# Designing a Minibinder for UPF0125 Protein RICGR_0110

The target was the UPF0125 protein RICGR_0110 from Gammaproteobacteria.

Target sequence: MPFFQVDVVFADRSGEKIISILVPPNTCILAAIKLSGILLHFPQIHFKKNKVGIFGKLCTLDTPINAGDRIEIYQPLLIDPKKIRVNRAQKQKTSPYR

Starting binder sequence: MSLEEKIKTPEYKKKVAEKSKEFLKKAKKAKSKEEIIELFFELMRELGLPGFREALEENIRRIVSSVPLEKAGAALIEFLLTFLYGDEQ

Here is the predicted structure of the unmutated complex.
Amino acid sequence: MPFFQVDVVFADRSGEKIISILVPPNTCILAAIKLSGILLHFPQIHFKKNKVGIFGKLCTLDTPINAGDRIEIYQPLLIDPKKIRVNRAQKQKTSPYR
Amino acid sequence: MSLEEKIKTPEYKKKVAEKSKEFLKKAKKAKSKEEIIELFFELMRELGLPGFREALEENIRRIVSSVPLEKAGAALIEFLLTFLYGDEQ
Repeated sequence: MPFFQVDVVFADRSGEKIISILVPPNTCILAAIKLSGILLHFPQIHFKKNKVGIFGKLCTLDTPINAGDRIEIYQPLLIDPKKIRVNRAQKQKTSPYR
Repeated sequence: MSLEEKIKTPEYKKKVAEKSKEFLKKAKKAKSKEEIIELFFELMRELGLPGFREALEENIRRIVSSVPLEKAGAALIEFLLTFLYGDEQ
């Protein structure tokens, strides 16, 4: 499989940062986030606090990604109910992560 | 042998380790972040990965801009290892 492109996104109160990156085959969310360098730019990101997802759907860090995915790092404390209601809240989260 | 298979061989991993050490020695002597970026893409050519510069240059520059000069070499080696081998914890 060839290398493919994805976006990594983080938004806080001051704005949104979108980083497009090339990743190798079989890349997971965590590896894509690390490859983007976004953690260096936003040292406040911690995965005990910040959930992640793809196109608004919560995922685990080991979730495989596909070409064109939008990998999102969400705010930890200010999940506004109005902002959340457009998400697919009825889907179950994955089983315990190993 | 495909690139994916080649990078997993012990011979290639040894080459990555050796060339990464050479790169880090040169990066410590570098006087600018631009010099480190050029050294990094020279490293990639030595590892048989010359075709990735166009796709990676913007991201590599972003990483280097996010750290002090003295940490840029180590940050790029962490990138390289993740790029080749994923997030091995």

All structures and binding changes described here were predicted by computation, not measured in an experiment.

## Variant 1

Changing binder Asn59 to Tyr, Phe79 to Trp and Asp87 to Met sharply decreased predicted affinity. In the starting design, Asn59 hydrogen-bonded to the backbone of target Leu35, Phe79 rested against that leucine, and Asp87 formed a salt bridge with target Lys34. Lost polar contacts or added bulk may have been responsible, but the variant could not be placed reliably on the target. The starting design remained the current lead.

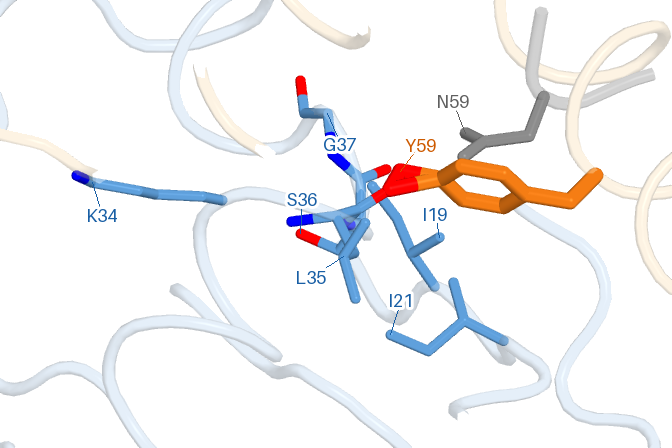
Binder Asn59 to Tyr (old side chain gray, new orange), with target Ile21, Leu35 and Ser36 in blue. These views use one predicted model apiece and draw its polar contacts as dashes; the discussion ignores those that don't recur across predictions.

## Variant 2

With Phe79 to Met and Asp87 to Glu, the binder ranked far worse than the current lead. Methionine removed the ring beside target Leu35, while glutamate lengthened the acid facing target Lys34. Since hydrophobicity and charge were broadly preserved, shape may have mattered, although no dependable complex emerged to confirm this.

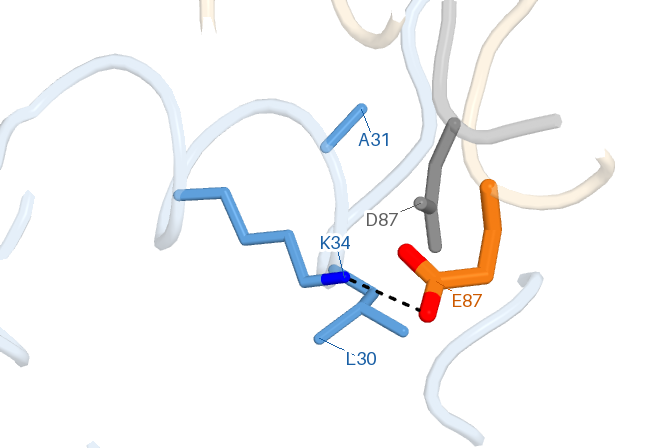
Binder Asp87 to Glu, with target Leu30, Ala31 and Lys34.

## Variant 3

The binder replacements Glu57 to Asp, Ser66 to Glu and Val67 to Tyr greatly decreased predicted affinity. Glu57 had no consistent partner, whereas Ser66 and Val67 lay against target Leu40. Tyrosine may have been too large for the loop position that valine filled, but the bound arrangement was uncertain.

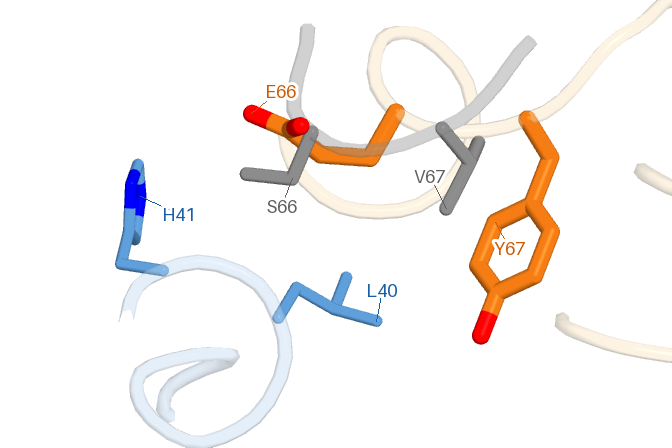
Binder Ser66 to Glu and Val67 to Tyr, with target Leu40 and His41.

## Variant 4

Thr82 to Asp and Phe83 to Leu, both in binder helix 5, gave a much worse ranking. Thr82 had touched target Ala31 and Leu35, and Phe83 had met target Phe3 and Pro24. Burying a charged aspartate among nonpolar groups was a plausible penalty, though the new contacts could not be established.

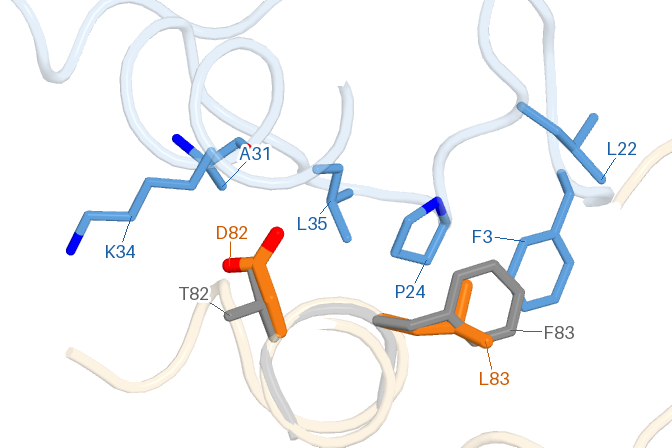
Binder Thr82 to Asp and Phe83 to Leu, overlaid on the earlier pose, with target Phe3, Pro24, Ala31 and Leu35.

## Variant 5

Combining Asn59 to Leu with Phe83 to Val decreased the binder's predicted affinity steeply. Leucine's side chain could not hydrogen-bond to the backbone of target Leu35, and valine offered less reach toward target Phe3 and Pro24. Either loss could have contributed, but the modelled complex was too uncertain to tell.

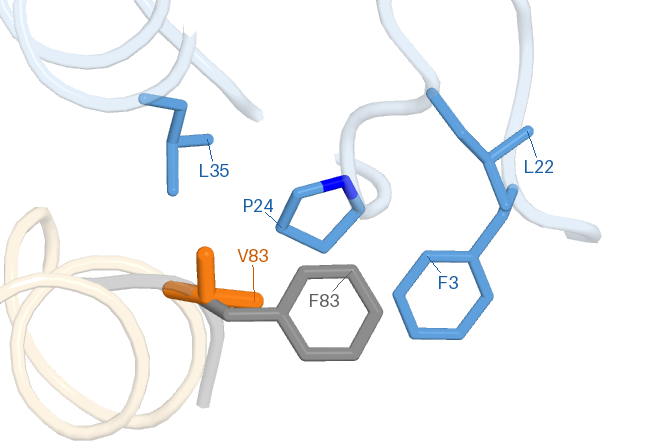
Binder Phe83 to Val, overlaid on the earlier pose, with target Phe3, Pro24 and Leu35.

## Variant 6

A binder carrying Leu3 to Phe, Leu56 to Trp and Asp87 to Gln ranked far worse. Leu3 had only grazed target Phe3, while Leu56 sat against target Leu22. Tryptophan might have crowded that surface, and glutamine lacked the charge to pair with target Lys34. No trustworthy structure was available to check either idea.

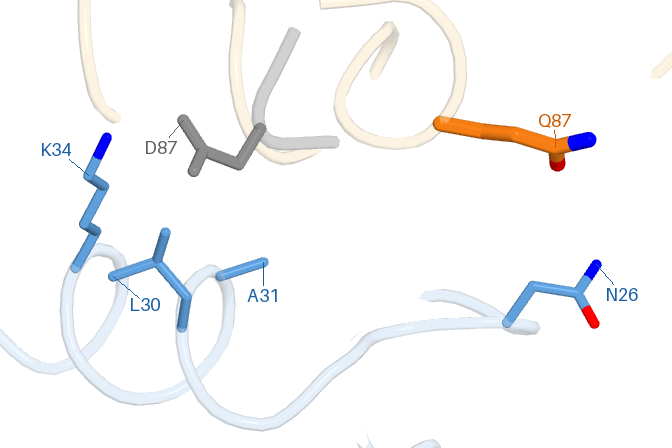
Binder Asp87 to Gln, overlaid on the earlier pose, with target Leu30 and Lys34.

## Variant 7

When binder helix 4 received Phe52 to Val and Asn59 to Met, predicted affinity decreased markedly. Valine removed the aromatic ring adjoining target Phe3, and methionine put a longer, nonpolar chain where asparagine had met target Ile21, Leu35 and Ser36. The variant had no clear placement, and the two effects could not be separated.

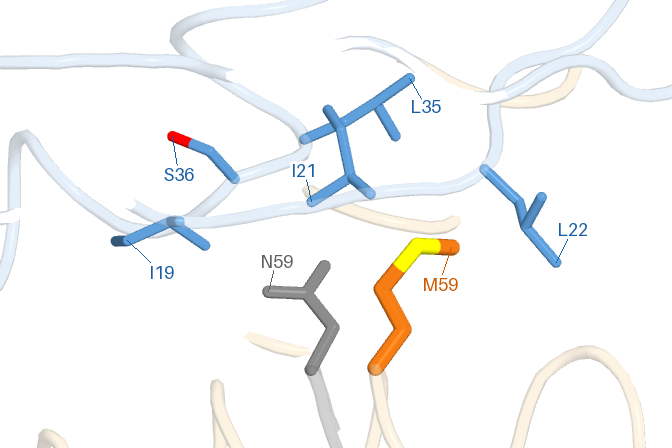
Binder Asn59 to Met, with target Ile21, Leu35 and Ser36.

## Variant 8

Asn59 to Ser together with Phe83 to Tyr made the binder rank much worse. Serine was polar but perhaps too short to reproduce asparagine's contacts, while tyrosine brought a hydroxyl toward the nonpolar target Phe3 and Pro24. Without a reliable complex, both explanations stayed tentative. The starting design was still the current lead.

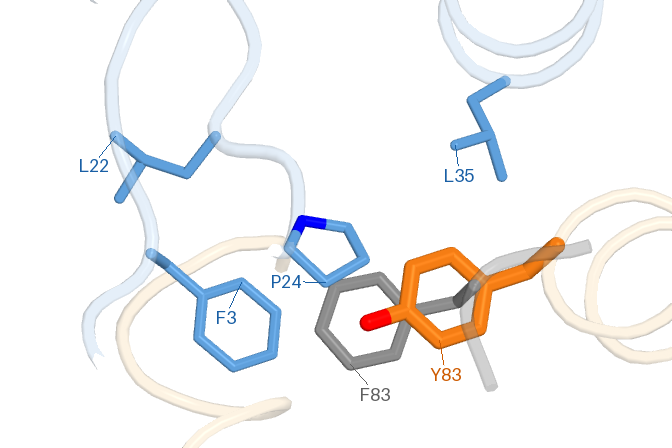
Binder Phe83 to Tyr, with target Phe3, Pro24 and Leu35.

## Variant 9

Changing binder Ala55 to Gln and Ser66 to Glu increased predicted affinity. Gln55 kept alanine's contact with target Leu22. Glu66 stayed against target Leu40 and also reached target His41, forming a hydrogen bond. Elsewhere, the salt bridge between binder Asp87 and target Lys34 disappeared, suggesting that it was dispensable.

Glutamate's longer stem could lie along leucine while its carboxylate engaged histidine. That was a likely source of the gain, although neither replacement was tested alone. This variant became the current lead.

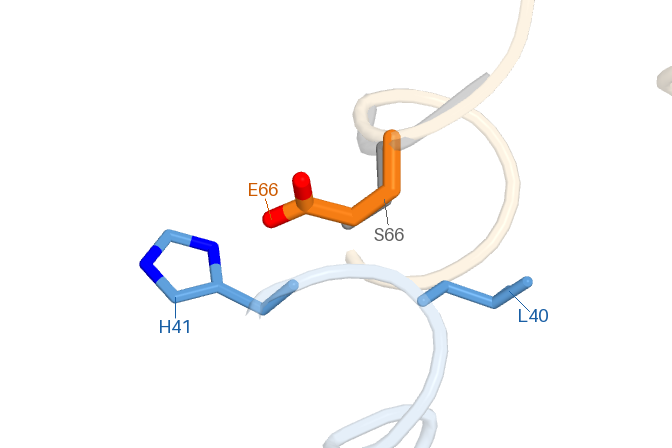
Binder Ser66 to Glu, with target Leu40 and His41.

## Variant 10

Adding Asn59 to Glu and Asp87 to Arg to the current lead produced a far worse ranking. Binder Asn59 had still bonded to the backbone of target Leu35, whereas Asp87 by then only brushed target Cys28. An acid may have been poorly accommodated at position 59, or target Lys34 may have repelled arginine. The new geometry was unresolved.

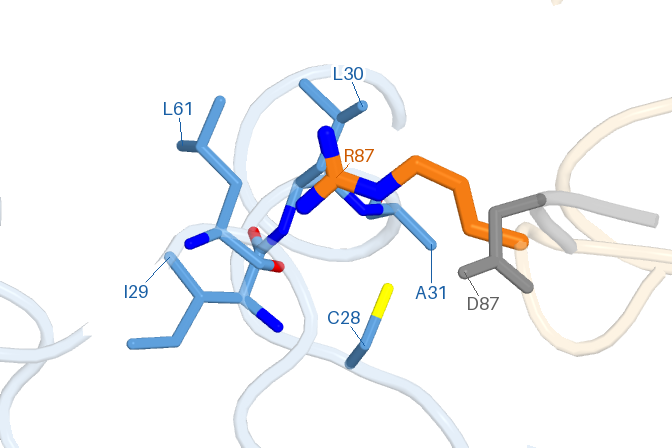
Binder Asp87 to Arg, overlaid on the earlier pose, with target Cys28, Leu30 and Ala31.

## Variant 11

With Phe52 to Lys, Glu78 to Asp and Phe83 to Leu, the binder ranked better. Leu83 retained the contacts with target Phe3 and Pro24 and added target Leu35. Lys52 merely skimmed target Met1 and Phe3, loosening the earlier contact with Phe3, and neither acid at position 78 engaged the target consistently.

Branched leucine may have fitted the hydrophobic patch better than a flat ring, but the gain belonged to the combination. All three replacements entered the current lead.

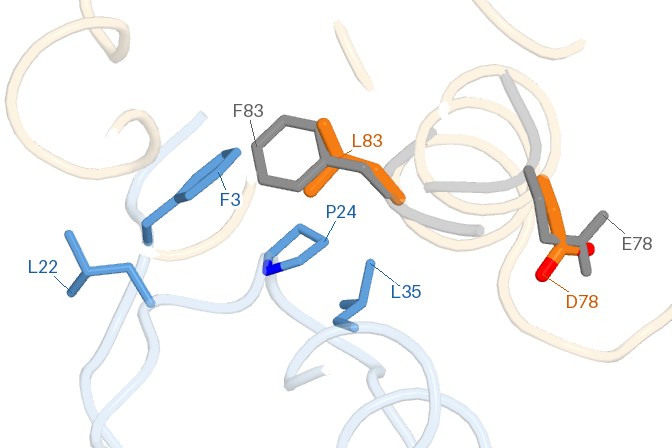
Binder Phe83 to Leu and Glu78 to Asp, with target Phe3, Pro24 and Leu35.

## Variant 12

The single binder replacement Glu66 to Arg caused a large decrease in predicted affinity. Like glutamate, arginine touched target Leu40 and hydrogen-bonded to target His41, but it also placed a positive charge near target Lys17. Because the other contacts survived, electrostatic repulsion was the likeliest explanation. Glu66 was retained.

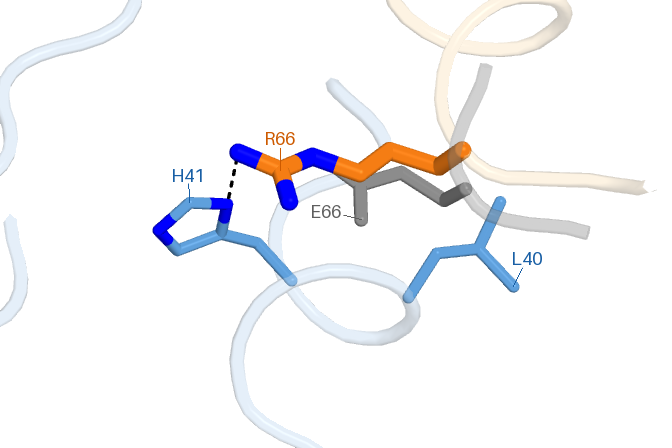
Binder Glu66 to Arg, with target Leu40 and His41.

## Variant 13

Leu3 to Phe, in binder helix 1, left predicted affinity essentially unchanged. The larger ring turned a glancing contact with target Met1 into a fuller one. This apparently added little, perhaps because the end of a chain is often mobile. The current lead kept Leu3.

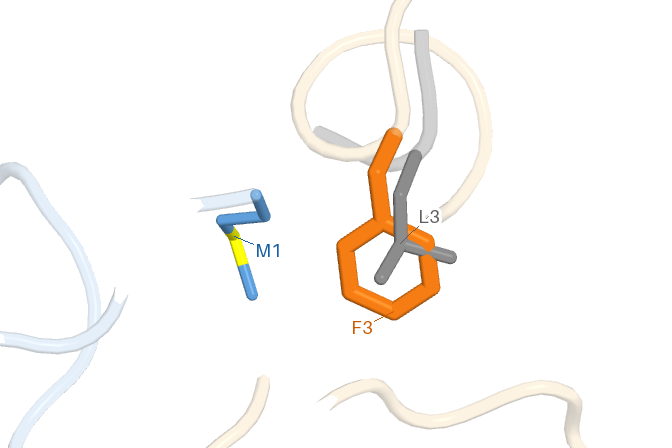
Binder Leu3 to Phe, with target Met1.

## Variant 14

Reverting binder Lys52 to Phe increased predicted affinity. Where lysine had scarcely reached target Met1 and Phe3, phenylalanine settled against both, presumably because its ring suited these nonpolar side chains. This isolated replacement suggested that variant 11 had improved despite its lysine. The variant became the current lead, keeping Gln55, Glu66, Asp78 and Leu83.

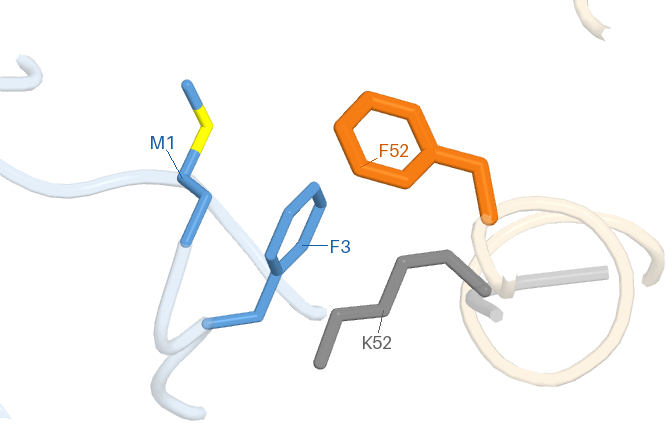
Binder Lys52 to Phe, with target Met1 and Phe3.

## Variant 15

A binder with Glu66 to Lys, Phe79 to Met and Leu81 to Phe ranked far worse. Lysine reversed the charge beside target Leu40 and His41, echoing variant 12, and methionine again removed the ring next to target Leu35. Leu81 had made no lasting target contact. Charge reversal was a reasonable suspect, but the complex could not be modelled with confidence.

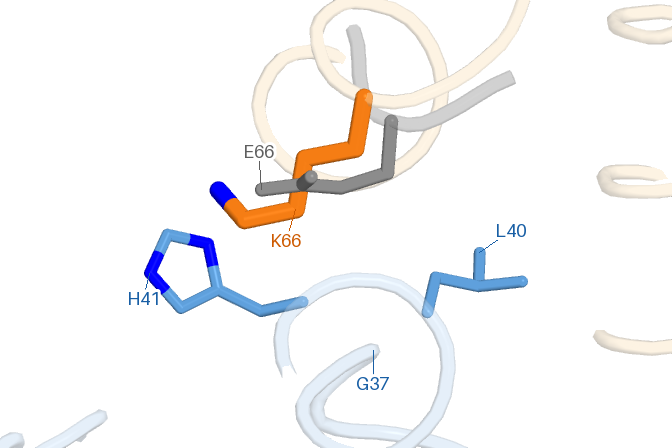
Binder Glu66 to Lys, with target Gly37, Leu40 and His41.

## Variant 16

After the binder replacement Arg62 to Asn, predicted affinity decreased. Arginine had lain against target Ile19, whereas the shorter asparagine found no persistent partner. Arginine's long stem had probably supplied useful nonpolar contact despite its charged tip. The current lead kept Arg62.

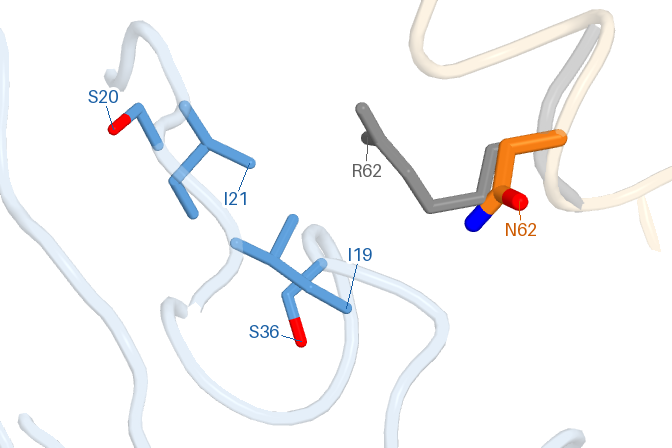
Binder Arg62 to Asn, with target Ile19, Ser20 and Ile21.

## Variant 17

Pairing Asn59 to Glu with Ile63 to Val greatly decreased the binder's predicted affinity. In the current lead, Asn59 rested on target Ile21, without its earlier hydrogen bond, and Ile63 touched target Leu40. A charge beside isoleucine or reduced reach toward leucine could each have been costly, though the variant's placement was uncertain. Neither replacement was kept.

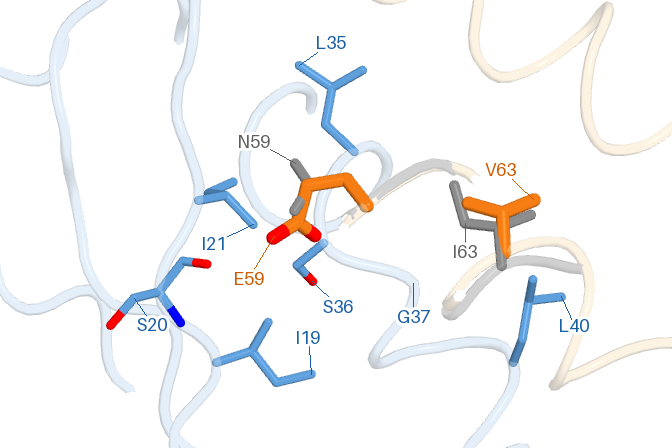
Binder Asn59 to Glu and Ile63 to Val, overlaid on the earlier pose, with target Ile21, Leu35 and Leu40.

## The final design

Variant 14 was the best overall, ranking far better than the starting design, with a confidently predicted interface. It carried Ala55 to Gln, Ser66 to Glu, Glu78 to Asp and Phe83 to Leu.

Final binder sequence: MSLEEKIKTPEYKKKVAEKSKEFLKKAKKAKSKEEIIELFFELMRELGLPGFREQLEENIRRIVSEVPLEKAGAALIDFLLTLLYGDEQ

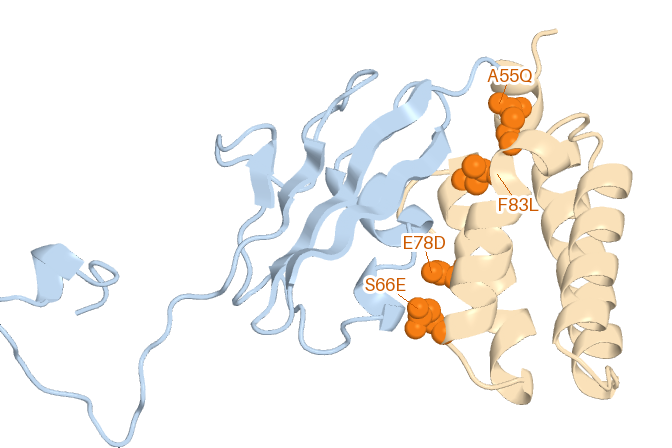
The final complex, with the target pale blue, the binder pale orange and side chains that differ from the start as orange spheres.

## What the target wanted from a binder

The predictions favored a largely hydrophobic interface carried by binder helices 4 and 5. Single replacements gave the clearest preferences: an aromatic ring over lysine at position 52, against target Met1 and Phe3; long arginine over asparagine at 62, against target Ile19; and an acid over a base at 66, beside target Leu40 and His41.

Evidence from combinations was less specific. It supported binder Leu83 among target Phe3, Pro24 and Leu35, and Gln55 near target Leu22. It also favored keeping the binder's aliphatic Leu56 by target Phe3, Ile63 and Val67 around target Leu40, and aromatic Phe79 and small, neutral Thr82 by target Leu35. Every variant altering binder Asn59 or Asp87 ranked far worse, so these polar residues were safest retained, although neither was changed alone and their original polar bonds did not persist.

The predictions argued against positive charge at 66, losing the ring at 52 and shortening 62. More tentatively, they disfavored acids at 59 or 82 and bulky aromatic side chains at 56 or 67.